Nanobody substitutions against a bacterial isochorismatase-like domain-containing protein

Target sequence, possibly one domain of the full protein: MVDALIVVDVQNAFVSGAEAVPTSQQLIASINILLAKVRSANSLVIFLQNDGELGCLDEPYQFGWELFFPPQPNEFVVRKSEDNGFKGTLLQHILNDHHVKSLIICGVLSEMCVAATARAALELGFNVLLAHDAHATYDAHATYDVPAGPGSEGVPAAMAARAAEWSLGDEIIICASVNEVSFI

Starting nanobody (VHH) sequence: EVQLVESGGGLVQAGGSLRLFCAASGFTSSNYAFAWLRQAPGKRREWVAMIRASGSTYYADSVKDRFTISRDNAKNTVSLQMNSLKPEDTAIYFCAASRLQYMSRESEVDHWGQGTQVTVSS

Computed backbone of the complex, before any changes:
Amino acid sequence: MVDALIVVDVQNAFVSGAEAVPTSQQLIASINILLAKVRSANSLVIFLQNDGELGCLDEPYQFGWELFFPPQPNEFVVRKSEDNGFKGTLLQHILNDHHVKSLIICGVLSEMCVAATARAALELGFNVLLAHDAHATYDAHATYDVPAGPGSEGVPAAMAARAAEWSLGDEIIICASVNEVSFI
Amino acid sequence: EVQLVESGGGLVQAGGSLRLFCAASGFTSSNYAFAWLRQAPGKRREWVAMIRASGSTYYADSVKDRFTISRDNAKNTVSLQMNSLKPEDTAIYFCAASRLQYMSRESEVDHWGQGTQVTVSS
Repeated sequence: MVDALIVVDVQNAFVSGAEAVPTSQQLIASINILLAKVRSANSLVIFLQNDGELGCLDEPYQFGWELFFPPQPNEFVVRKSEDNGFKGTLLQHILNDHHVKSLIICGVLSEMCVAATARAALELGFNVLLAHDAHATYDAHATYDVPAGPGSEGVPAAMAARAAEWSLGDEIIICASVNEVSFI
Repeated sequence: EVQLVESGGGLVQAGGSLRLFCAASGFTSSNYAFAWLRQAPGKRREWVAMIRASGSTYYADSVKDRFTISRDNAKNTVSLQMNSLKPEDTAIYFCAASRLQYMSRESEVDHWGQGTQVTVSS
């Protein structure tokens, strides 16, 4: 059971239209389930909204920057300009003010903002849960020097998302589905 | 030695076209996302276009439908086709590369080119 839901960077540019992550339909369905559960429990919901630089898809006040899921009046929106959702934001203050001990993180991108925020939450002493079906990314390629050719075709988005989970070490709690998640 | 070298810049009349090239060397460019940024005199650098290792692309609104970014992994090159050029497109154009498949800020760039001047006369 978790005390809070953090929805990372689920903005129109990343989950709808031509530039959406490949698994956007599945991601949206999973986050709808999480939102229904957290709202039914009257638990804390925080949306992170990334501010991209001039000309980026997530440049503030463009359609792509707007949150895909509309927040309810009692829910928080925290703007950020770093991958780590805690850095330079009120995220930790809000979580502490609501006495959060355990939280689930969902959203995009698995190996970037999701992983960075989850890692920071673990380092701050929170219990952190990810669901396999509630984070997503684009196709990725290995960052080490592997020559192009057979066996060096890059990393499909689903595999990049799994690698992001593994990068968080033994302290992260991973569940197979959002259906296994419950809120206090 | 890692290098990104831009070419194809120059003077062109408004309404004209120009094609920029970025030649990558010293690394396996096929695994990188590439972008074009530009900086007009007295202005901040802005993102123009990006192409992922997968080949998917995106564009700033100011250049959408006029500019096309493409890549040729066999030649380790990225290009920017610029059509219907306007005086406000006058800038130094920079090639950028990153291991990250989406860039929202310049600190995420791993490698920069030196830039090539594009001047659009009215």

The site consisted mostly of target loops and was rich in acidic residues, including Glu19, Glu53, Asp58, Glu82 and Asp83. Target Phe14, Leu54, Leu57, Met112 and Tyr138 supplied hydrophobic surface. The binder's framework and CDR3 met the target loop from Glu53 to Asp58, while CDR1 and CDR2 reached target His141.

Residues were numbered sequentially along each chain, not by an antibody scheme. All structures and binding outcomes here were computed, not measured.

Variant 1. Binder threonine 28, in CDR1, was changed to lysine. The threonine had only grazed target Val146 and Ala148. On this prediction, the substitution made binding no different. Lys28 lay against target Asp145 and hydrogen-bonded to it through its own backbone, but the new charge formed no salt bridge, which may explain the lack of gain. Thr28 was kept.

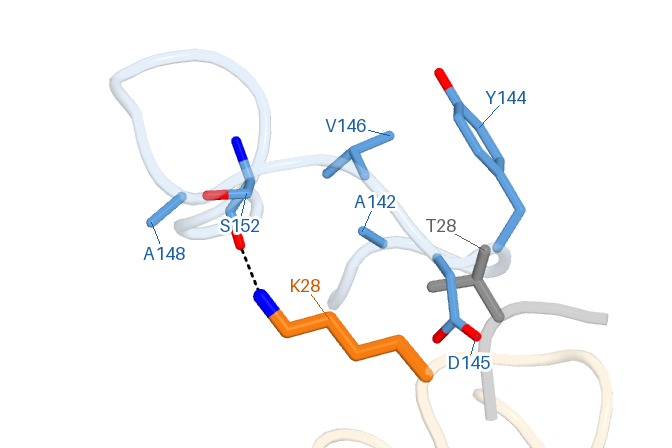
Threonine 28 to lysine near target Asp145, Val146 and Ala148, with the old side chain in gray, the new one in orange and target residues in blue. In every panel, a dashed line is a polar contact in that particular model; some don't hold up in repeat predictions, and the text doesn't count them.

Variant 2. Binder leucine 100, a CDR3 residue resting on target Met112, was changed to lysine. The prediction flagged a possible affinity gain. Lys100 still rested on Met112, and binder Arg105 picked up a contact with target Glu82. Lysine's hydrocarbon stem could stand in for leucine, and its positive tip probably suited the acidic surroundings, although no salt bridge appeared. This became the best design so far.

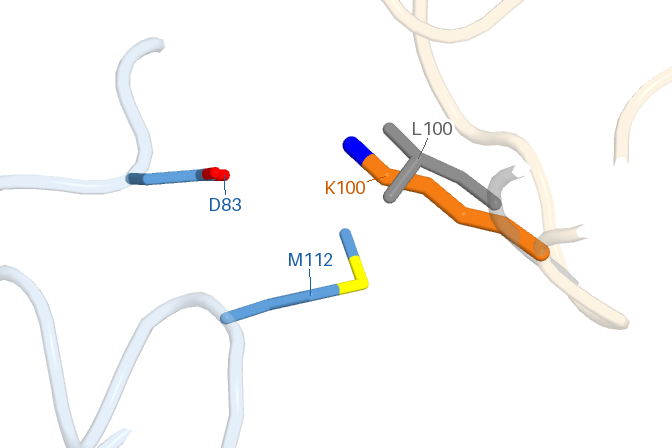
Leucine 100 to lysine, with target Asp83 and Met112.

Variant 3. Binder threonine 28 to lysine was tried again, now alongside Lys100. In this background the threonine had no stable contact with the target. Introduced into the binder, the lysine left predicted affinity about where it was. It only brushed target Tyr144 and Asp145, consistent with a peripheral position. Elsewhere, binder Arg105 lost both its contact with target Glu82 and its closeness to the like-charged target Lys80. Thr28 again stayed.

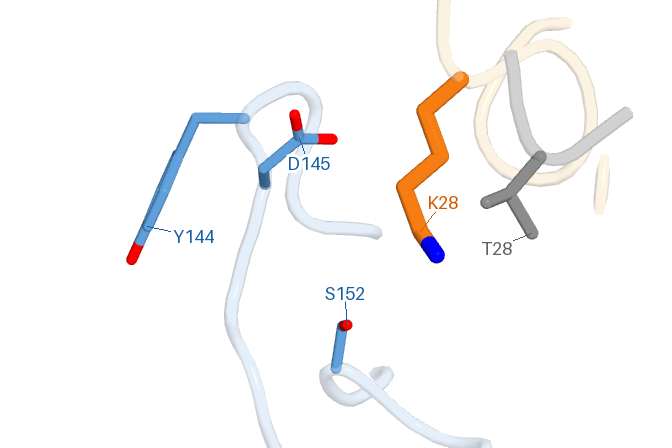
Threonine 28 to lysine, with target Tyr144, Asp145 and Ser152.

Variant 4. Binder glutamate 108, in CDR3, was changed to histidine. The glutamate had sat close to another negative charge, target Asp83. The computed call was that binding went up. His108 hydrogen-bonded to Asp83 and leaned on target Met112. The likely benefit was that a repelling carboxylate gave way to a compatible polar group. His108 joined Lys100 in the best design so far.

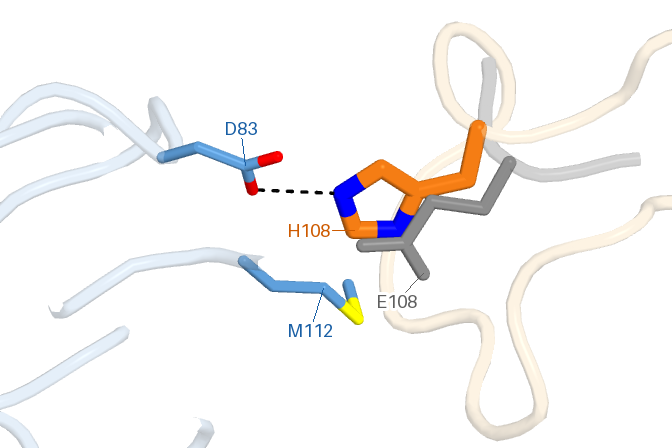
Glutamate 108 to histidine, with target Asp83 and Met112.

Variant 5. Binder histidine 108, with its hydrogen bond to target Asp83 and its contact with target Met112, was changed to isoleucine. The modelled interface was likely far worse than that of the best design so far. Ile108 made no lasting target contact. Binder Ser104 and Arg105 also lost their hydrogen bonds to target Asn50, though Arg105 gained a salt bridge with target Glu82. A branched, nonpolar side chain was probably a poor neighbor for the carboxylate of Asp83. His108 was retained.

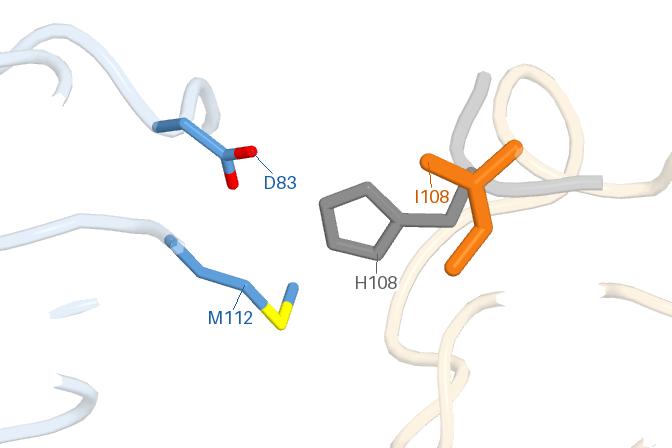
Histidine 108 to isoleucine, with target Asp83 and Met112.

Variant 6. Binder serine 30, a CDR1 residue with no consistent target contact, was changed to isoleucine. On this prediction, binding was neither stronger nor weaker. Ile30 just reached target Ser152, apparently burying too little hydrophobic surface to matter. The substitution was dropped.

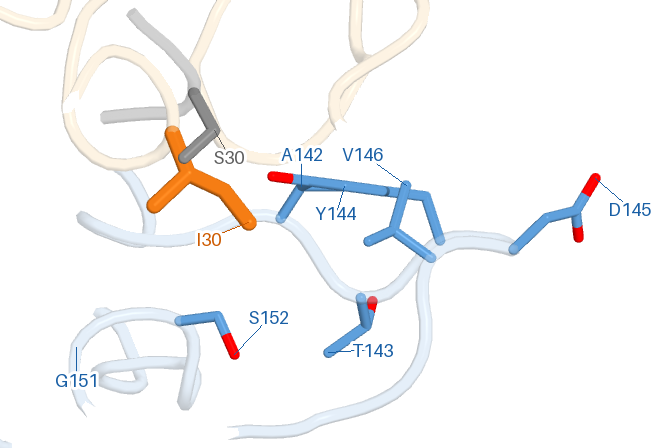
Serine 30 to isoleucine, with target Ala142 through Val146, Gly151 and Ser152.

Variant 7. Binder tyrosine 102, in CDR3, was changed to threonine. The tyrosine had nestled against target Phe14, Leu57 and Asp58, hydrogen-bonding to the backbone of the latter two and to the Asp58 side chain. The prediction flagged this as possibly neutral for affinity. Thr102 only skimmed target Phe14, Leu109, Met112 and Tyr138. Meanwhile, binder Tyr58 gained hydrogen bonds to the backbone of target Gly55 and Cys56 and packed against Cys56, which may have offset the loss. Tyr102 was kept.

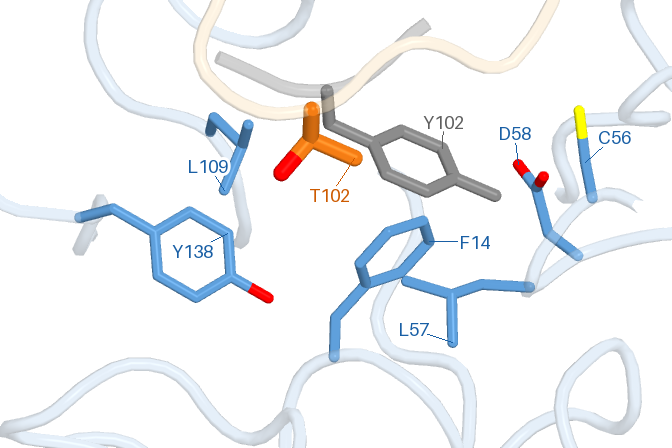
Tyrosine 102 to threonine, with target Phe14, Leu57, Asp58, Leu109 and Tyr138.

Variant 8. Binder threonine 57, a CDR2 residue in marginal contact with target Glu19, was changed to lysine. With this substitution in the binder, predicted affinity was conserved. Lys57 had the same marginal contact and formed no salt bridge, suggesting that positive charge needed the right placement to help, even on an acidic site. Thr57 stayed.

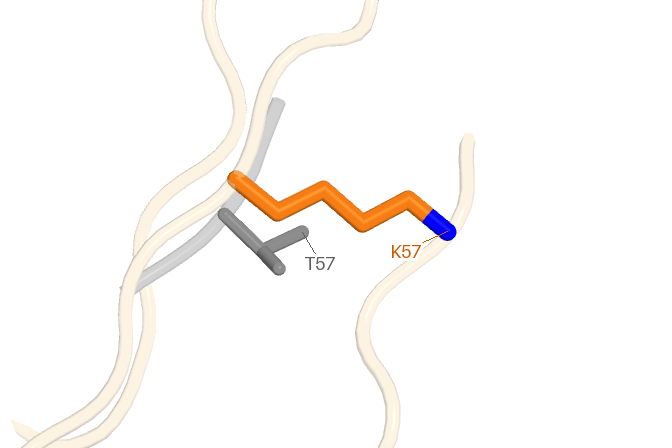
Threonine 57 to lysine, with no target residue near enough to be drawn.

Variant 9. Binder tyrosine 58, which lay against target Glu19 and Leu57 from CDR2, was changed to tryptophan. The computed call was that binding stayed flat. The larger ring kept those contacts and extended to target Gly55 and Cys56. Binder Tyr32 and Arg99 gained polar contacts with target Asp145, and Arg99 with the backbone of target Thr143. Against that, hydrogen bonds were lost from binder Tyr102 to the target Asp58 backbone and from binder Ser104 to target Asn50. Gains and losses may have cancelled, and Tyr58 was retained.

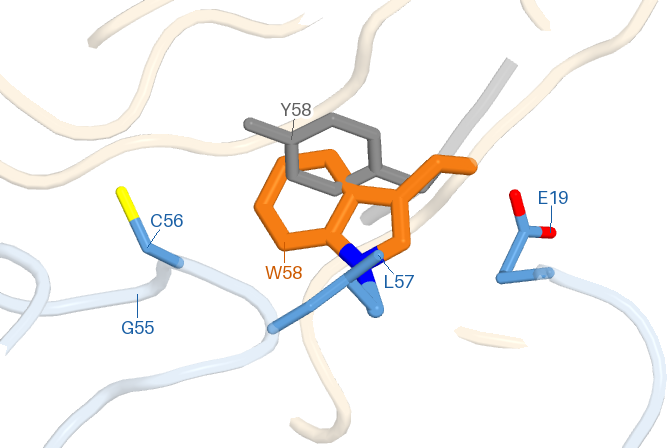
Tyrosine 58 to tryptophan, with target Glu19, Gly55, Cys56 and Leu57.

Variant 10. Binder tyrosine 102, still touching target Phe14 and hydrogen-bonded to target Leu57 and Asp58, was changed to valine. The modelled interface was likely on a par with that of the best design so far. Val102 settled against target Phe14, Leu109 and Tyr138. Binder Tyr58 engaged target Cys56, and binder Ser104 traded a hydrogen bond to target Asn50 for one to Asp58. Hydrophobic packing and these adjustments plausibly made up for the tyrosine's bonds. The valine was not carried forward.

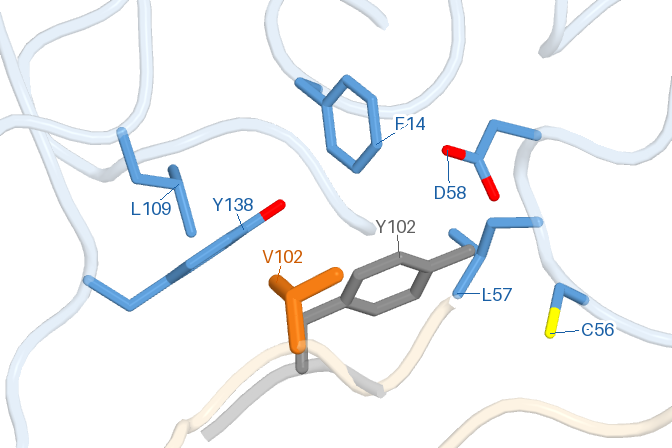
Tyrosine 102 to valine, with target Phe14, Leu57, Asp58, Leu109 and Tyr138.

Variant 11. Binder histidine 108, the partner of target Asp83 and Met112, was changed to glutamine. On this prediction, the substitution made little difference to binding. Gln108 touched both residues only lightly. Binder Arg99 gained a hydrogen bond to the target Thr143 backbone, while binder Ser104 and Arg105 lost theirs to target Asn50. The same bonds had been lost with isoleucine, so their loss alone was unlikely to explain that large drop. Position 108 seemed to need a polar, nonacidic side chain more than a particular hydrogen bond. His108 stayed.

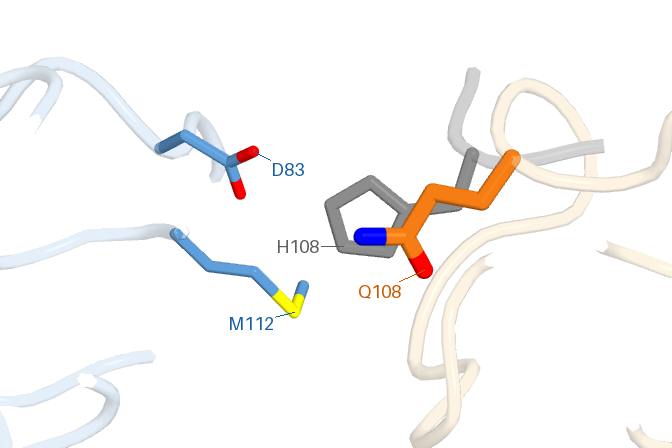
Histidine 108 to glutamine, with target Asp83 and Met112.

Variant 12. Two binder substitutions were made together: serine 54 to glycine in CDR2 and glutamate 106 to threonine in CDR3. Ser54 had grazed target His141. Glu106 had hydrogen-bonded through its backbone to target Glu53, with the two negative side chains close together. The prediction flagged the pair as a possible affinity gain. Gly54 still grazed His141, and Thr106 kept the backbone bond without the like charge. Binder Arg99 gained a hydrogen bond to the target Thr143 backbone, and binder Ser104 met target Cys56 while losing its bond to target Asn50. Relief of repulsion was a plausible cause, but neither substitution was tested alone. Both entered the best design so far.

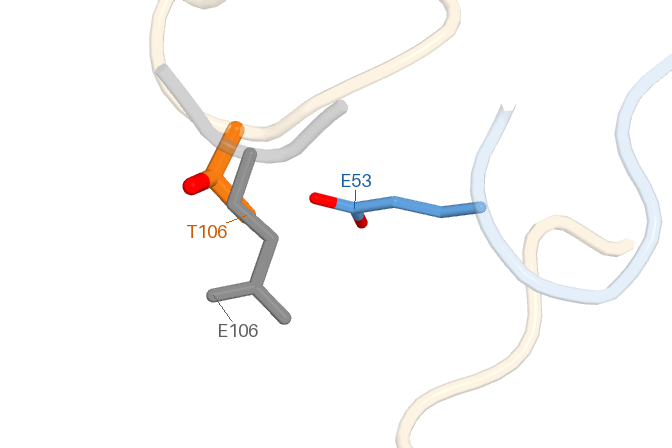
Glutamate 106 to threonine, with target Glu53.

Variant 13. Binder serine 104, in CDR3, was changed to arginine. The serine had sat against target Cys56 and shared a backbone-to-backbone hydrogen bond with target Glu53. Introduced into the binder, the arginine compromised predicted affinity. Arg104 formed salt bridges with target Asp9 and Asp58 and contacted target Phe14 and Asn50, but it lost the backbone bond and approached the positive target Lys80. Among other shifts, packing was lost between binder Trp47 and target Glu53 and between binder Arg52 and target Tyr138. Accommodating the long side chain probably cost more than the salt bridges returned. Ser104 was kept.

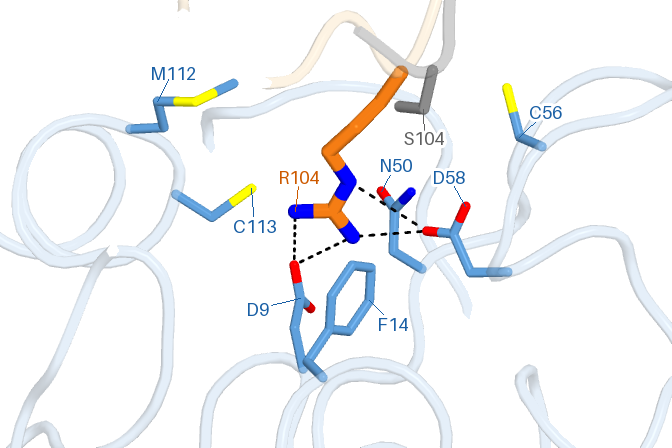
Serine 104 to arginine, with target Asp9, Phe14, Asn50, Cys56 and Asp58.

Variant 14. Binder phenylalanine 27 to aspartate, in CDR1, was combined with arginine 105 to aspartate, in CDR3. Phe27 had only brushed target Asp145. Arg105, though near target Lys80, had formed a salt bridge with target Asp83, hydrogen-bonded to target Asn50 and the Ser81 backbone, and lain along target Glu53, Ser81 and Glu82. The computed call was that binding fell sharply. Asp27 had no stable contact, and Asp105 touched only the like-charged Glu53. Binder Trp47 lost its hydrogen bond to Glu53, and binder Arg99 let go of target Thr143. Charge reversal at position 105 was the likelier cause, though the pairing left this unproven. Neither substitution was kept.

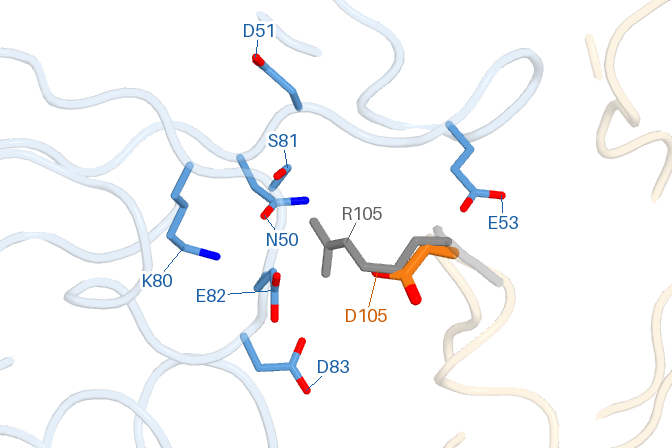
Arginine 105 to aspartate, with target Asn50, Glu53 and Lys80 through Asp83.

Variant 15. Binder serine 104, backbone-bonded to target Glu53 and touching target Cys56, was changed to methionine. The modelled interface was likely worse than that of the best design so far. Met104 reached target Phe14 and Leu109, but the backbone bond disappeared and the binder shifted on the target. Binder Trp47, Arg52 and Tyr58 each lost packing, while binder Tyr102 and Thr106 gained some. Because both a charged and a nonpolar long side chain fared worse here, size was the probable problem. Ser104 stayed.

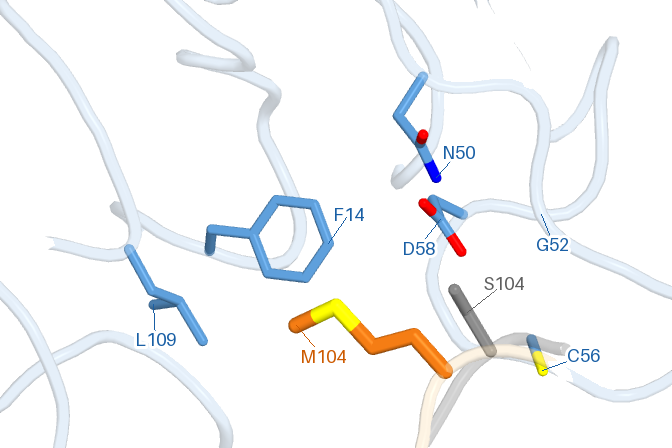
Serine 104 to methionine, with target Phe14, Cys56 and Leu109.

The best design overall was variant 12, carrying leucine 100 to lysine, glutamate 108 to histidine, serine 54 to glycine and glutamate 106 to threonine. Its predicted binding was far better than that of the starting design, with moderate confidence in the modelled interface.

Final sequence: EVQLVESGGGLVQAGGSLRLFCAASGFTSSNYAFAWLRQAPGKRREWVAMIRAGGSTYYADSVKDRFTISRDNAKNTVSLQMNSLKPEDTAIYFCAASRKQYMSRTSHVDHWGQGTQVTVSS

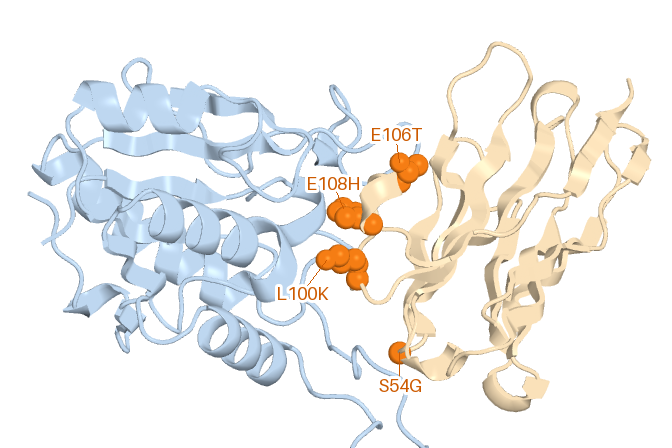
The whole final complex, with the target in pale blue, the binder in pale orange and side chains that differ from the start as orange spheres.

Overall, the predictions favored a CDR3 matched to an acidic site. That meant arginine at binder position 105, facing target Asp83, and lysine at 100, lying along target Met112. It also meant a polar, nonacidic residue such as histidine or glutamine at 108, and a small serine at 104 that preserved backbone pairing with target Glu53. Threonine at 106 was favored in combination with glycine at 54.

Several binder residues that were never varied also carried the final modelled interface: Trp47 held target Glu53 through Cys56, Arg52 paired with target Glu19, and Gln101 hydrogen-bonded to target Glu111, Thr137 and the Tyr138 backbone. Binder position 58 accepted tyrosine or tryptophan, and 102 accepted tyrosine, threonine or valine, while the substitutions at peripheral positions 28, 30 and 57 offered no predicted gain. The predictions argued against long side chains at 104, a nonpolar residue such as isoleucine at 108, and acidic binder residues facing target Glu53 or Asp83.